# Side-chain replacements in a nanobody against malonate decarboxylase subunit gamma

The target was the biotin-independent malonate decarboxylase subunit gamma from Enterobacter hormaechei.

Target sequence: MSMPLQTLLDALFPHGHAVAVNDSVLTGSAATEDGEVTVIGTADKLEVGVDHALALAETVLASTGAHPQRPIVMLVDTAGQRLARRDELL

Starting nanobody, numbered sequentially along the chain: QVQLVESGGALVQPGGSLRLSCAASGFTVRENLMRWYRQAPGKEREWVAGMAAFSDATSYEDSVKGRFTISRDDARNTVYLQMNSLKPEDTAVYYCNVYLDGNYWGQGTQVTVSS

This is the structural model for those sequences.
């Protein structure tokens, strides 16, 4: 079962979020009780190409370069959507 | 040292518009999730809008969607909230927020929507 992305984001990040979707690639930021996280992901069961991978990588590099301890949450468009936290990215 | 200074609050009639500003110092606005909150009398502070780090991605609380727009001027290290079609229920003190090593808030700016 999947739910609309906006509904999921509101439920996961009730203290605020800002996530853009471009060509089924998600990038953005959200607030948690423990601070800001970087949000990346894919939607619409995207088959990831080079341009998609570069957009994701650019977001990770910018966040990690400026804030290496900021967590990264990865959202994947699957049934029941999975979250991946990548605290070790530097 | 980190500082957020809100300005632009005023008394306006229903249907009017205001633009709030949040001048930031001590950190780089573009690198952080910037948020607007508001607190009406007798209520808890509630989230209104947010703007993502490093991008133009934005998000809004349902009651303000289509009426409010958050934006950022990286060169001036400033965040804005454009508020259109104001309603009496938008009356509140509006706060700019960032989380760094903890939450930082400005002093707030009062918006009053009344005929």
């Amino acid at each position: 079962m999947s739910m609309p992305l906006q509904t999921l984001l509101d439920a996961l990040f009730p203290h605020g979020h800002a996530v853009a979707v471009n060509d089924s690639v998600l990038t953005g930021s959200a607030a948690t009780e423990d601070g800001e996280v970087t949000v990346i992901g894919t939607a619409d069961k995207l088959e990831v190409g080079v341009d998609h991978a570069l957009a994701l990588a650019e977001t990770v590099l910018a966040s990690t370069g400026a804030h290496p301890q900021r967590p990264i949450v990865m959202l994947v468009d699957t049934a029941g959507q999975r979250l991946a936290r990548r605290d070790e990215l530097l | 040292q980190v500082q957020l200074v809100e300005s632009g609050g005023a008394l306006v009639q229903p249907g009017g518009s205001l633009r709030l500003s949040c001048a930031a110092s001590g950190f780089t606005v573009r690198e952080n999730l910037m948020r607007w909150y508001r607190q009406a009398p007798g209520k808890e502070r509630e989230w209104v809008a947010g703007m993502a780090a490093f991008s133009d991605a934005t998000s809004y609380e349902d009651s303000v969607k289509g009426r409010f727009t958050i934006s950022r001027d990286d060169a001036r290290n400033t965040v804005y909230l454009q508020m259109n079609s104001l309603k009496p229920e938008d009356t509140a003190v509006y706060y700019c927020n960032v989380y760094l090593d903890g939450n930082y808030w400005g002093q707030g700016t009062q918006v009053t929507v009344s005929s």

Every structure and binding outcome here came from computation, not experiment.

## Step 1: M51I and A52Q

What M51I and A52Q did to predicted binding was weaken it severely. Both lay in the binder's CDR2, where M51 had only grazed target A18, while A52 had nestled against target A18, G28 and S29. The variant could not be placed reliably. Glutamine may have needed more room than the alanine's site offered in that pose, although its effect could not be separated from the isoleucine's.

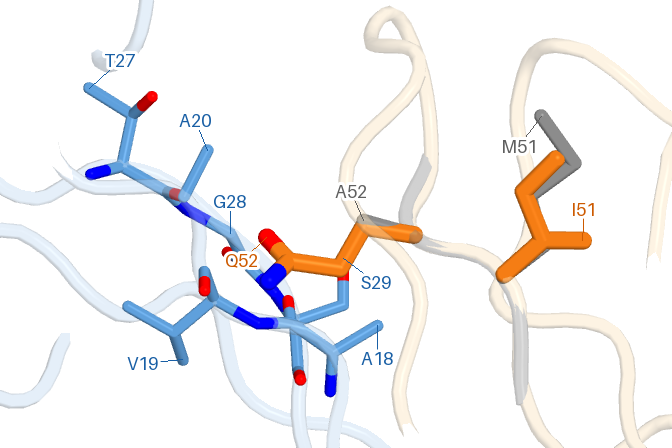
M51I and A52Q overlaid on the earlier pose near target A18, G28 and S29, with old side chains gray, new ones orange and target residues blue. The close-ups each come from a single predicted structure, whose polar contacts are dashed; only those that persist from model to model count as bonds in the text.

## Step 2: A52S and F54S

Modeling suggested that A52S with F54S greatly loosened binding relative to the starting design. Binder F54, also in CDR2, had rested on the target helix at A62 and A66. No dependable complex emerged with the serines. Shrinking the ring probably gave up that hydrophobic contact, while the other replacement introduced a hydroxyl where alanine had packed.

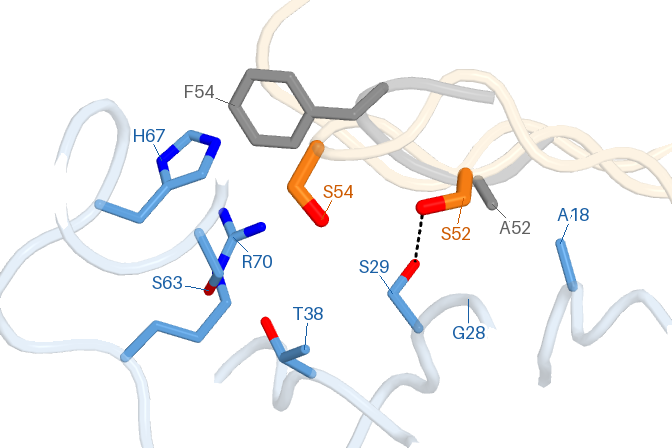
A52S and F54S beside target A18, G28, S29, S63 and H67.

## Step 3: L33W and Y99R

Against the starting design, L33W and Y99R were predicted to make a far poorer binder. In CDR1, L33 had lain across target S29, A30, A31 and E36, its backbone hydrogen-bonded to E36. In CDR3, Y99 had covered target D34 and G35. Arginine might seem a natural partner for that acidic loop, but the variant found no convincing pose, perhaps because tryptophan fitted the leucine's site badly.

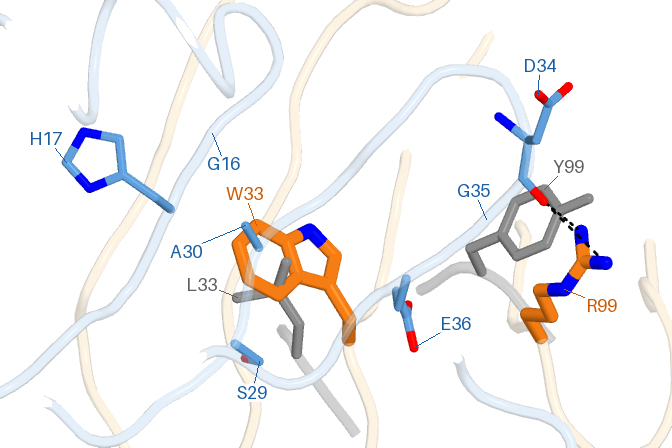
L33W and Y99R with target S29, A30, D34, G35 and E36.

## Step 4: A52Y and S59K

The computed effect of A52Y and S59K was strongly detrimental. Binder S59, in CDR2, had hydrogen-bonded to both the backbone and side chain of target H17 and packed against H17 and A18. A long, charged lysine would struggle to reproduce that short-range geometry, and tyrosine added considerable bulk at binder position 52. Either could explain why the model gave no trustworthy placement.

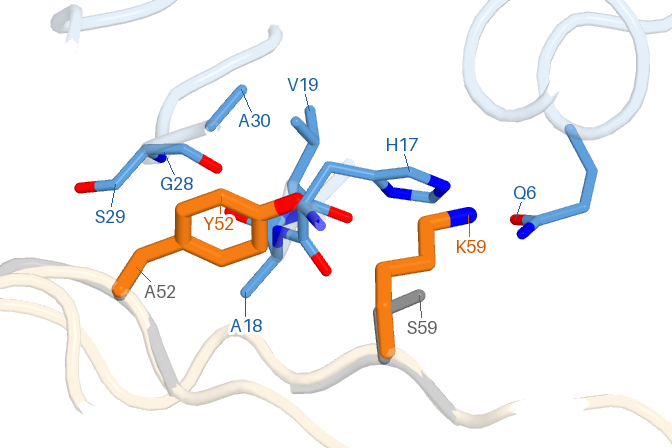
A52Y and S59K superimposed on the earlier pose, near target H17, A18, G28 and S29.

## Step 5: A52I and T58V

With A52I and T58V applied, binding was expected to fall sharply. Binder T58, in CDR2, had only brushed target A18 and V19, and valine kept its shape while removing the hydroxyl. The branched isoleucine, replacing an alanine set close against the target's strands, seemed the likelier cause, but the pose was too uncertain to tell.

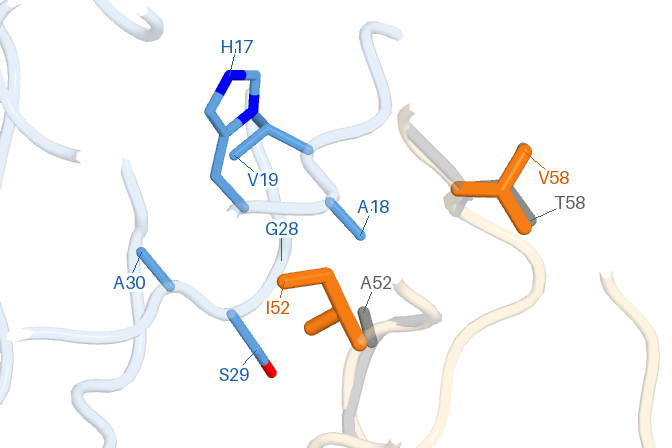
A52I and T58V laid over the earlier pose, with target A18, V19, G28 and S29.

## Step 6: E31K and A53L

The predicted binding outlook for E31K with A53L was strongly negative. The backbone of binder E31, in CDR1, had hydrogen-bonded to target H67 and R70, and that of A53, in CDR2, to target S29. Such bonds can survive a replacement, but here no reliable complex remained. Lysine may have been repelled near target R70, or leucine may have disturbed the fit of CDR2.

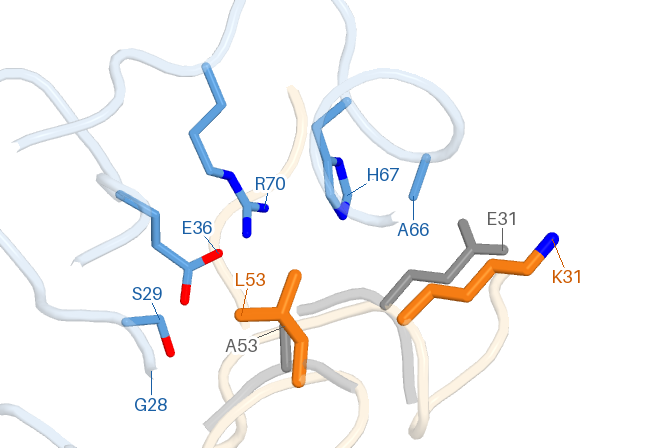
E31K and A53L near target S29, A66, H67 and R70.

## Step 7: M51F and S55T

What M51F and S55T did to modeled binding was strengthen it. Binder F51 only skimmed target A18, as methionine had. S55 had made no lasting contact, whereas T55 lightly touched target T27, G28 and T59. Meanwhile, binder S59 stopped packing against target A18.

These small differences did not really explain the gain, though the new side chains may have steadied CDR2. Both were carried forward in the best design so far.

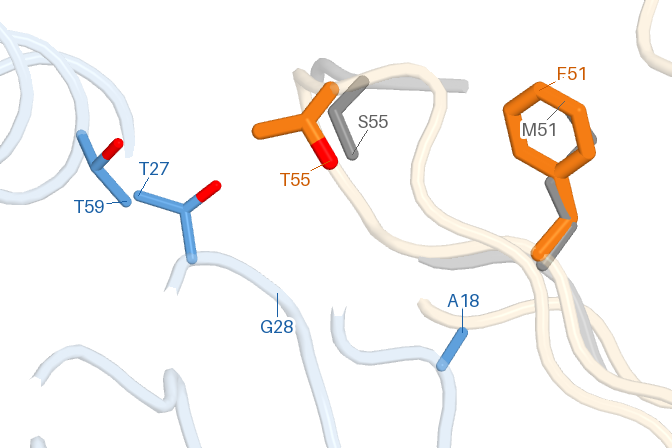
M51F and S55T with target A18, T27, G28 and T59.

## Step 8: R35T and A53Y

The modeled complex suggested that R35T and A53Y bound much more loosely than the best design so far. Binder R35, in CDR1, had hydrogen-bonded to the backbone of target H15 and packed against A31; threonine merely rested on target G16. Binder Y53 gave up the backbone bond to target S29 and bonded to H67 and R70 instead, while binder E31 and N32 lost their bonds there. The tyrosine seemed to have taken CDR1's partners, and new contacts from binder L33 and Y37 did not compensate.

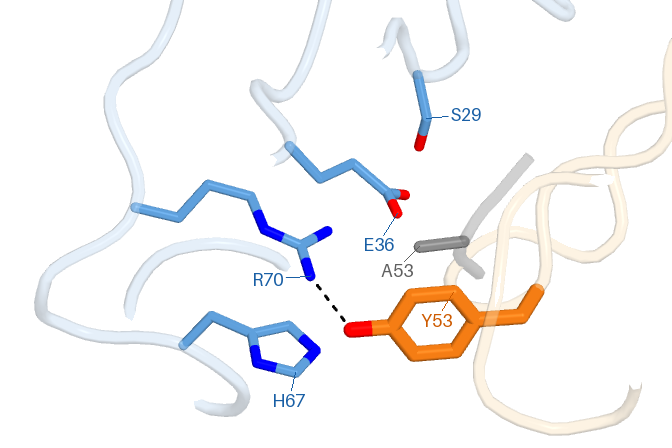
A53Y among target S29, E36, H67 and R70.

## Step 9: L33I and F54Y

Against the best design so far, L33I and F54Y were predicted to leave a much poorer binder. Both replacements were conservative, yet the variant had no credible pose. Isoleucine branches closer to the backbone and may have spoiled the leucine's fit over target S29 to A31. Tyrosine added a hydroxyl to a ring that had lain against target A62, S63 and A66, where it may have lacked room or a partner.

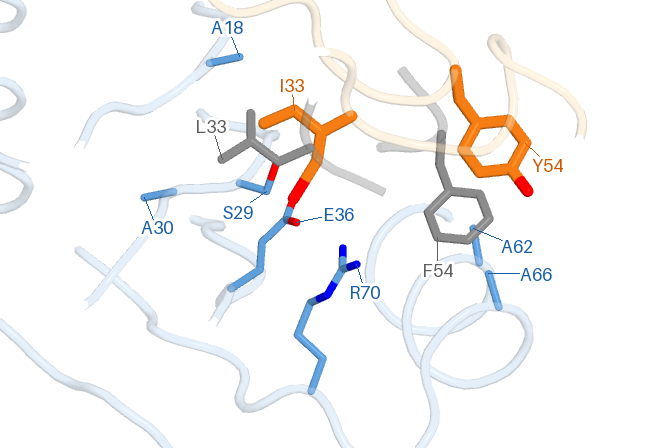
L33I and F54Y beside target S29, A30, E36, A62 and A66.

## Step 10: R35K and S59P

The effect of R35K and S59P on computed binding was severely detrimental. In the best design so far, binder S59 hydrogen-bonded to target H17 and the backbone of V19. Proline has neither a hydroxyl nor a backbone NH to offer. Lysine kept the charge of binder R35 but perhaps not its reach to target H15. With the pose unresolved, neither explanation could be checked.

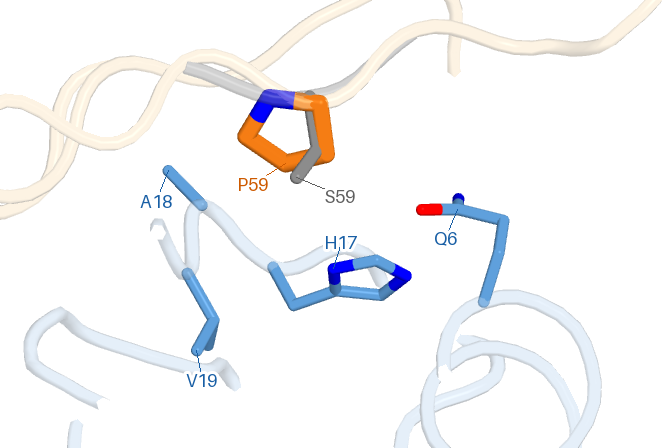
S59P overlaid on the earlier pose beside target Q6, H17, A18 and V19.

## Step 11: A52G and Y99Q

With A52G and Y99Q applied, predicted binding was roughly maintained. Glycine kept only faint contact with target A18 and S29, while binder A57 gained packing on A18. Binder Y99 had covered target D34 and G35 and bonded to the D34 backbone. Glutamine instead packed against target A31 and G35 and bonded to the backbones of T32 and E36, a good use for an amide. Gains and losses may have cancelled, and neither replacement was kept.

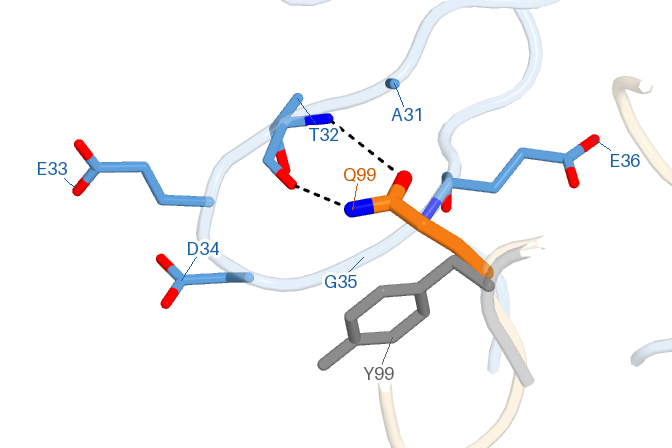
Y99Q along the target stretch from A31 to E36.

## Step 12: L33Q and S59A

For L33Q with S59A, the computed outlook was very unfavorable. Glutamine put a polar amide where binder L33 had covered target A30 and A31, and alanine removed the hydroxyl from binder S59, which had bonded to target H17. The model could not settle on a complex, plausibly because nonpolar packing and hydrogen bonding suffered together.

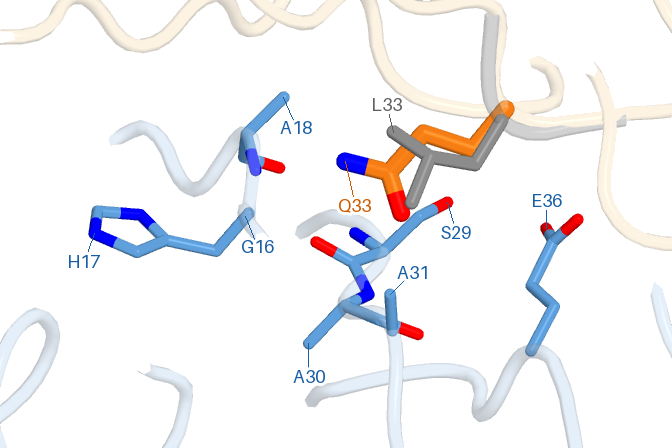
L33Q superimposed on the earlier pose, with target S29, A30, A31 and E36.

## Step 13: R35N and A52F

What R35N and A52F did to expected binding was weaken it. Asparagine held no stable contact, giving up the arginine's hold on target H15 and A31. Binder F52 spread across target G16 to A18, S29 to A31 and E36, but the pose shifted. Binder E31 and N32 lost their bonds to target R70, and binder L33 left target S29, although framework Y37 and W47 gained contacts with target H15. The ring apparently could be accommodated only in a rearranged interface.

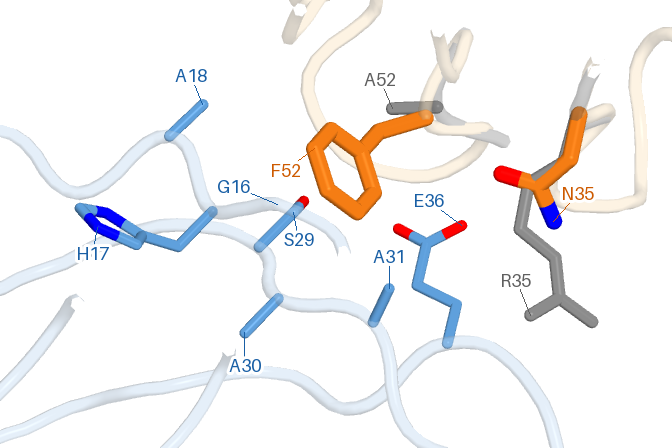
R35N and A52F, with the old binder laid onto the new pose, near target G16 to A18 and S29 to A31.

## Step 14: R30Y and N32H

The modeled complex suggested that R30Y and N32H, both in CDR1, tightened binding relative to the best design so far. Neither residue at binder position 30 made persistent contact, and H32 kept the asparagine's hydrogen bond to target R70. Binder E31 now bonded to target H67 through its side chain instead of its backbone, and binder W47 gained packing on target H15.

Removing a positive charge from a loop facing target R70 may have helped, as may a subtle reshaping of that loop. Neither replacement was tested alone, and both were carried forward.

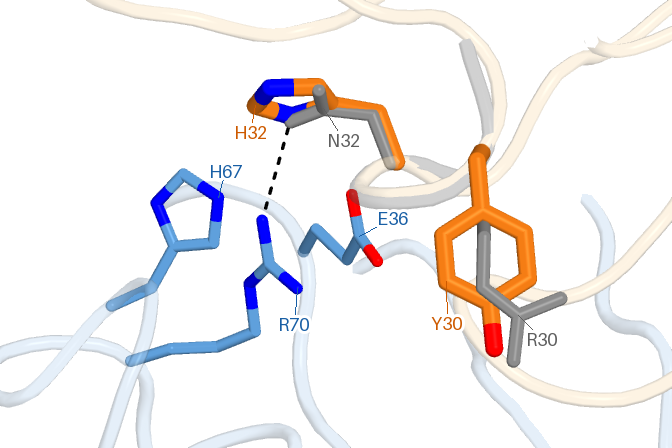
R30Y and N32H with target E36, H67 and R70.

## Step 15: A57T and Y99Q

Against the best design so far, A57T and Y99Q were predicted to give a far poorer binder. In CDR2, T57 kept the alanine's packing on target V19 and A20 and added A18. Binder Q99 again traded target D34 for backbone bonds to T32 and E36. Binder E31 and S59 gained some packing, but W47 came away from target H15 and H17, and binder F54 from target H67.

Since Y99Q had been tolerated in step 11, threonine may have nudged those aromatic residues away. The background and partner replacement differed, however, so the cause remained uncertain.

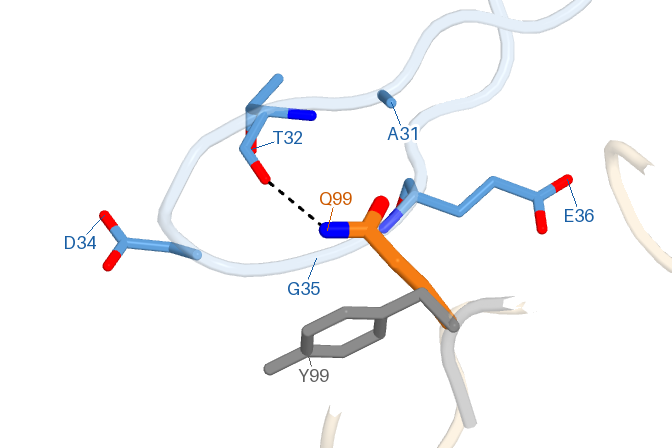
Y99Q beside target A31, T32, D34, G35 and E36.

## Step 16: L33Q and A52Y

The predicted effect of L33Q and A52Y was heavily detrimental. Binder L33 had covered target S29 to A31 and E36, and binder A52 had sat against target A18 and G28. No reliable pose was found. Adding polarity at one position and bulk at the other probably disrupted the close fit against the target's strands.

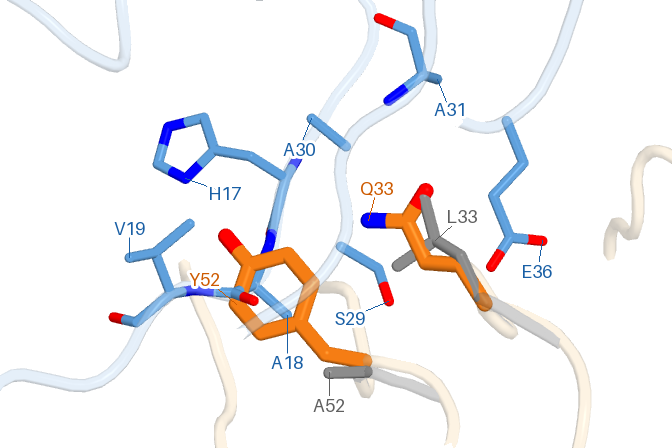
L33Q and A52Y laid over the earlier pose, near target A18, S29, A30, A31 and E36.

## The final design and what the target wants

The best design overall came from step 14. It carried R30Y, N32H, M51F and S55T, had a confidently modeled interface, and was predicted to bind far better than the start.

Final sequence: QVQLVESGGALVQPGGSLRLSCAASGFTVYEHLMRWYRQAPGKEREWVAGFAAFTDATSYEDSVKGRFTISRDDARNTVYLQMNSLKPEDTAVYYCNVYLDGNYWGQGTQVTVSS

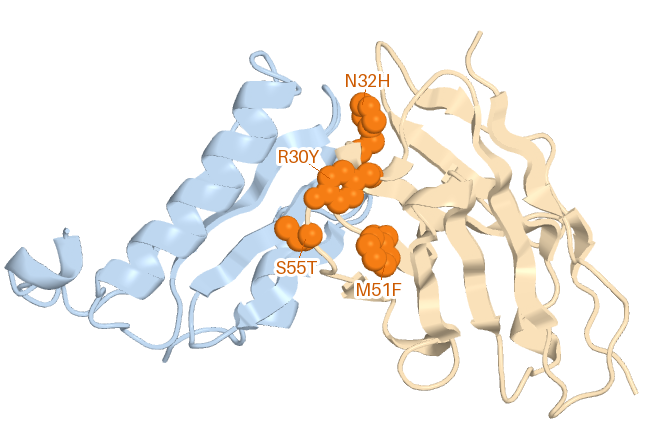
The whole final complex, with the target pale blue, the binder pale orange and the side chains of R30Y, N32H, M51F and S55T as orange spheres.

The predictions favored preserving the binder's close fit to the target's strands, with leucine at 33, a very small residue at 52, preferably alanine, and A53 bonding through its backbone to target S29. Around that center, they favored binder F54 on the target helix, W47 over target H15 to H17 and a small A57 against target V19 and A20. Binder Y99 covered target D34 and G35, though glutamine was tolerated there in one pairing.

The favored polar contacts ran from binder R35 and Y37 to the target H15 backbone, from binder S59 to target H17 and V19, and from binder E31 and H32 to the target's H67 and R70 patch.

Replacements always came in pairs, so individual preferences remained inferences. Still, the predictions argued against enlarging binder positions 52 or 53, reversing the charge at 31, or replacing L33, R35, F54 or S59, even conservatively. The predicted gains came from the margins of the interface, where side chains changed while the central packing and the bonds to target R70 stayed in place.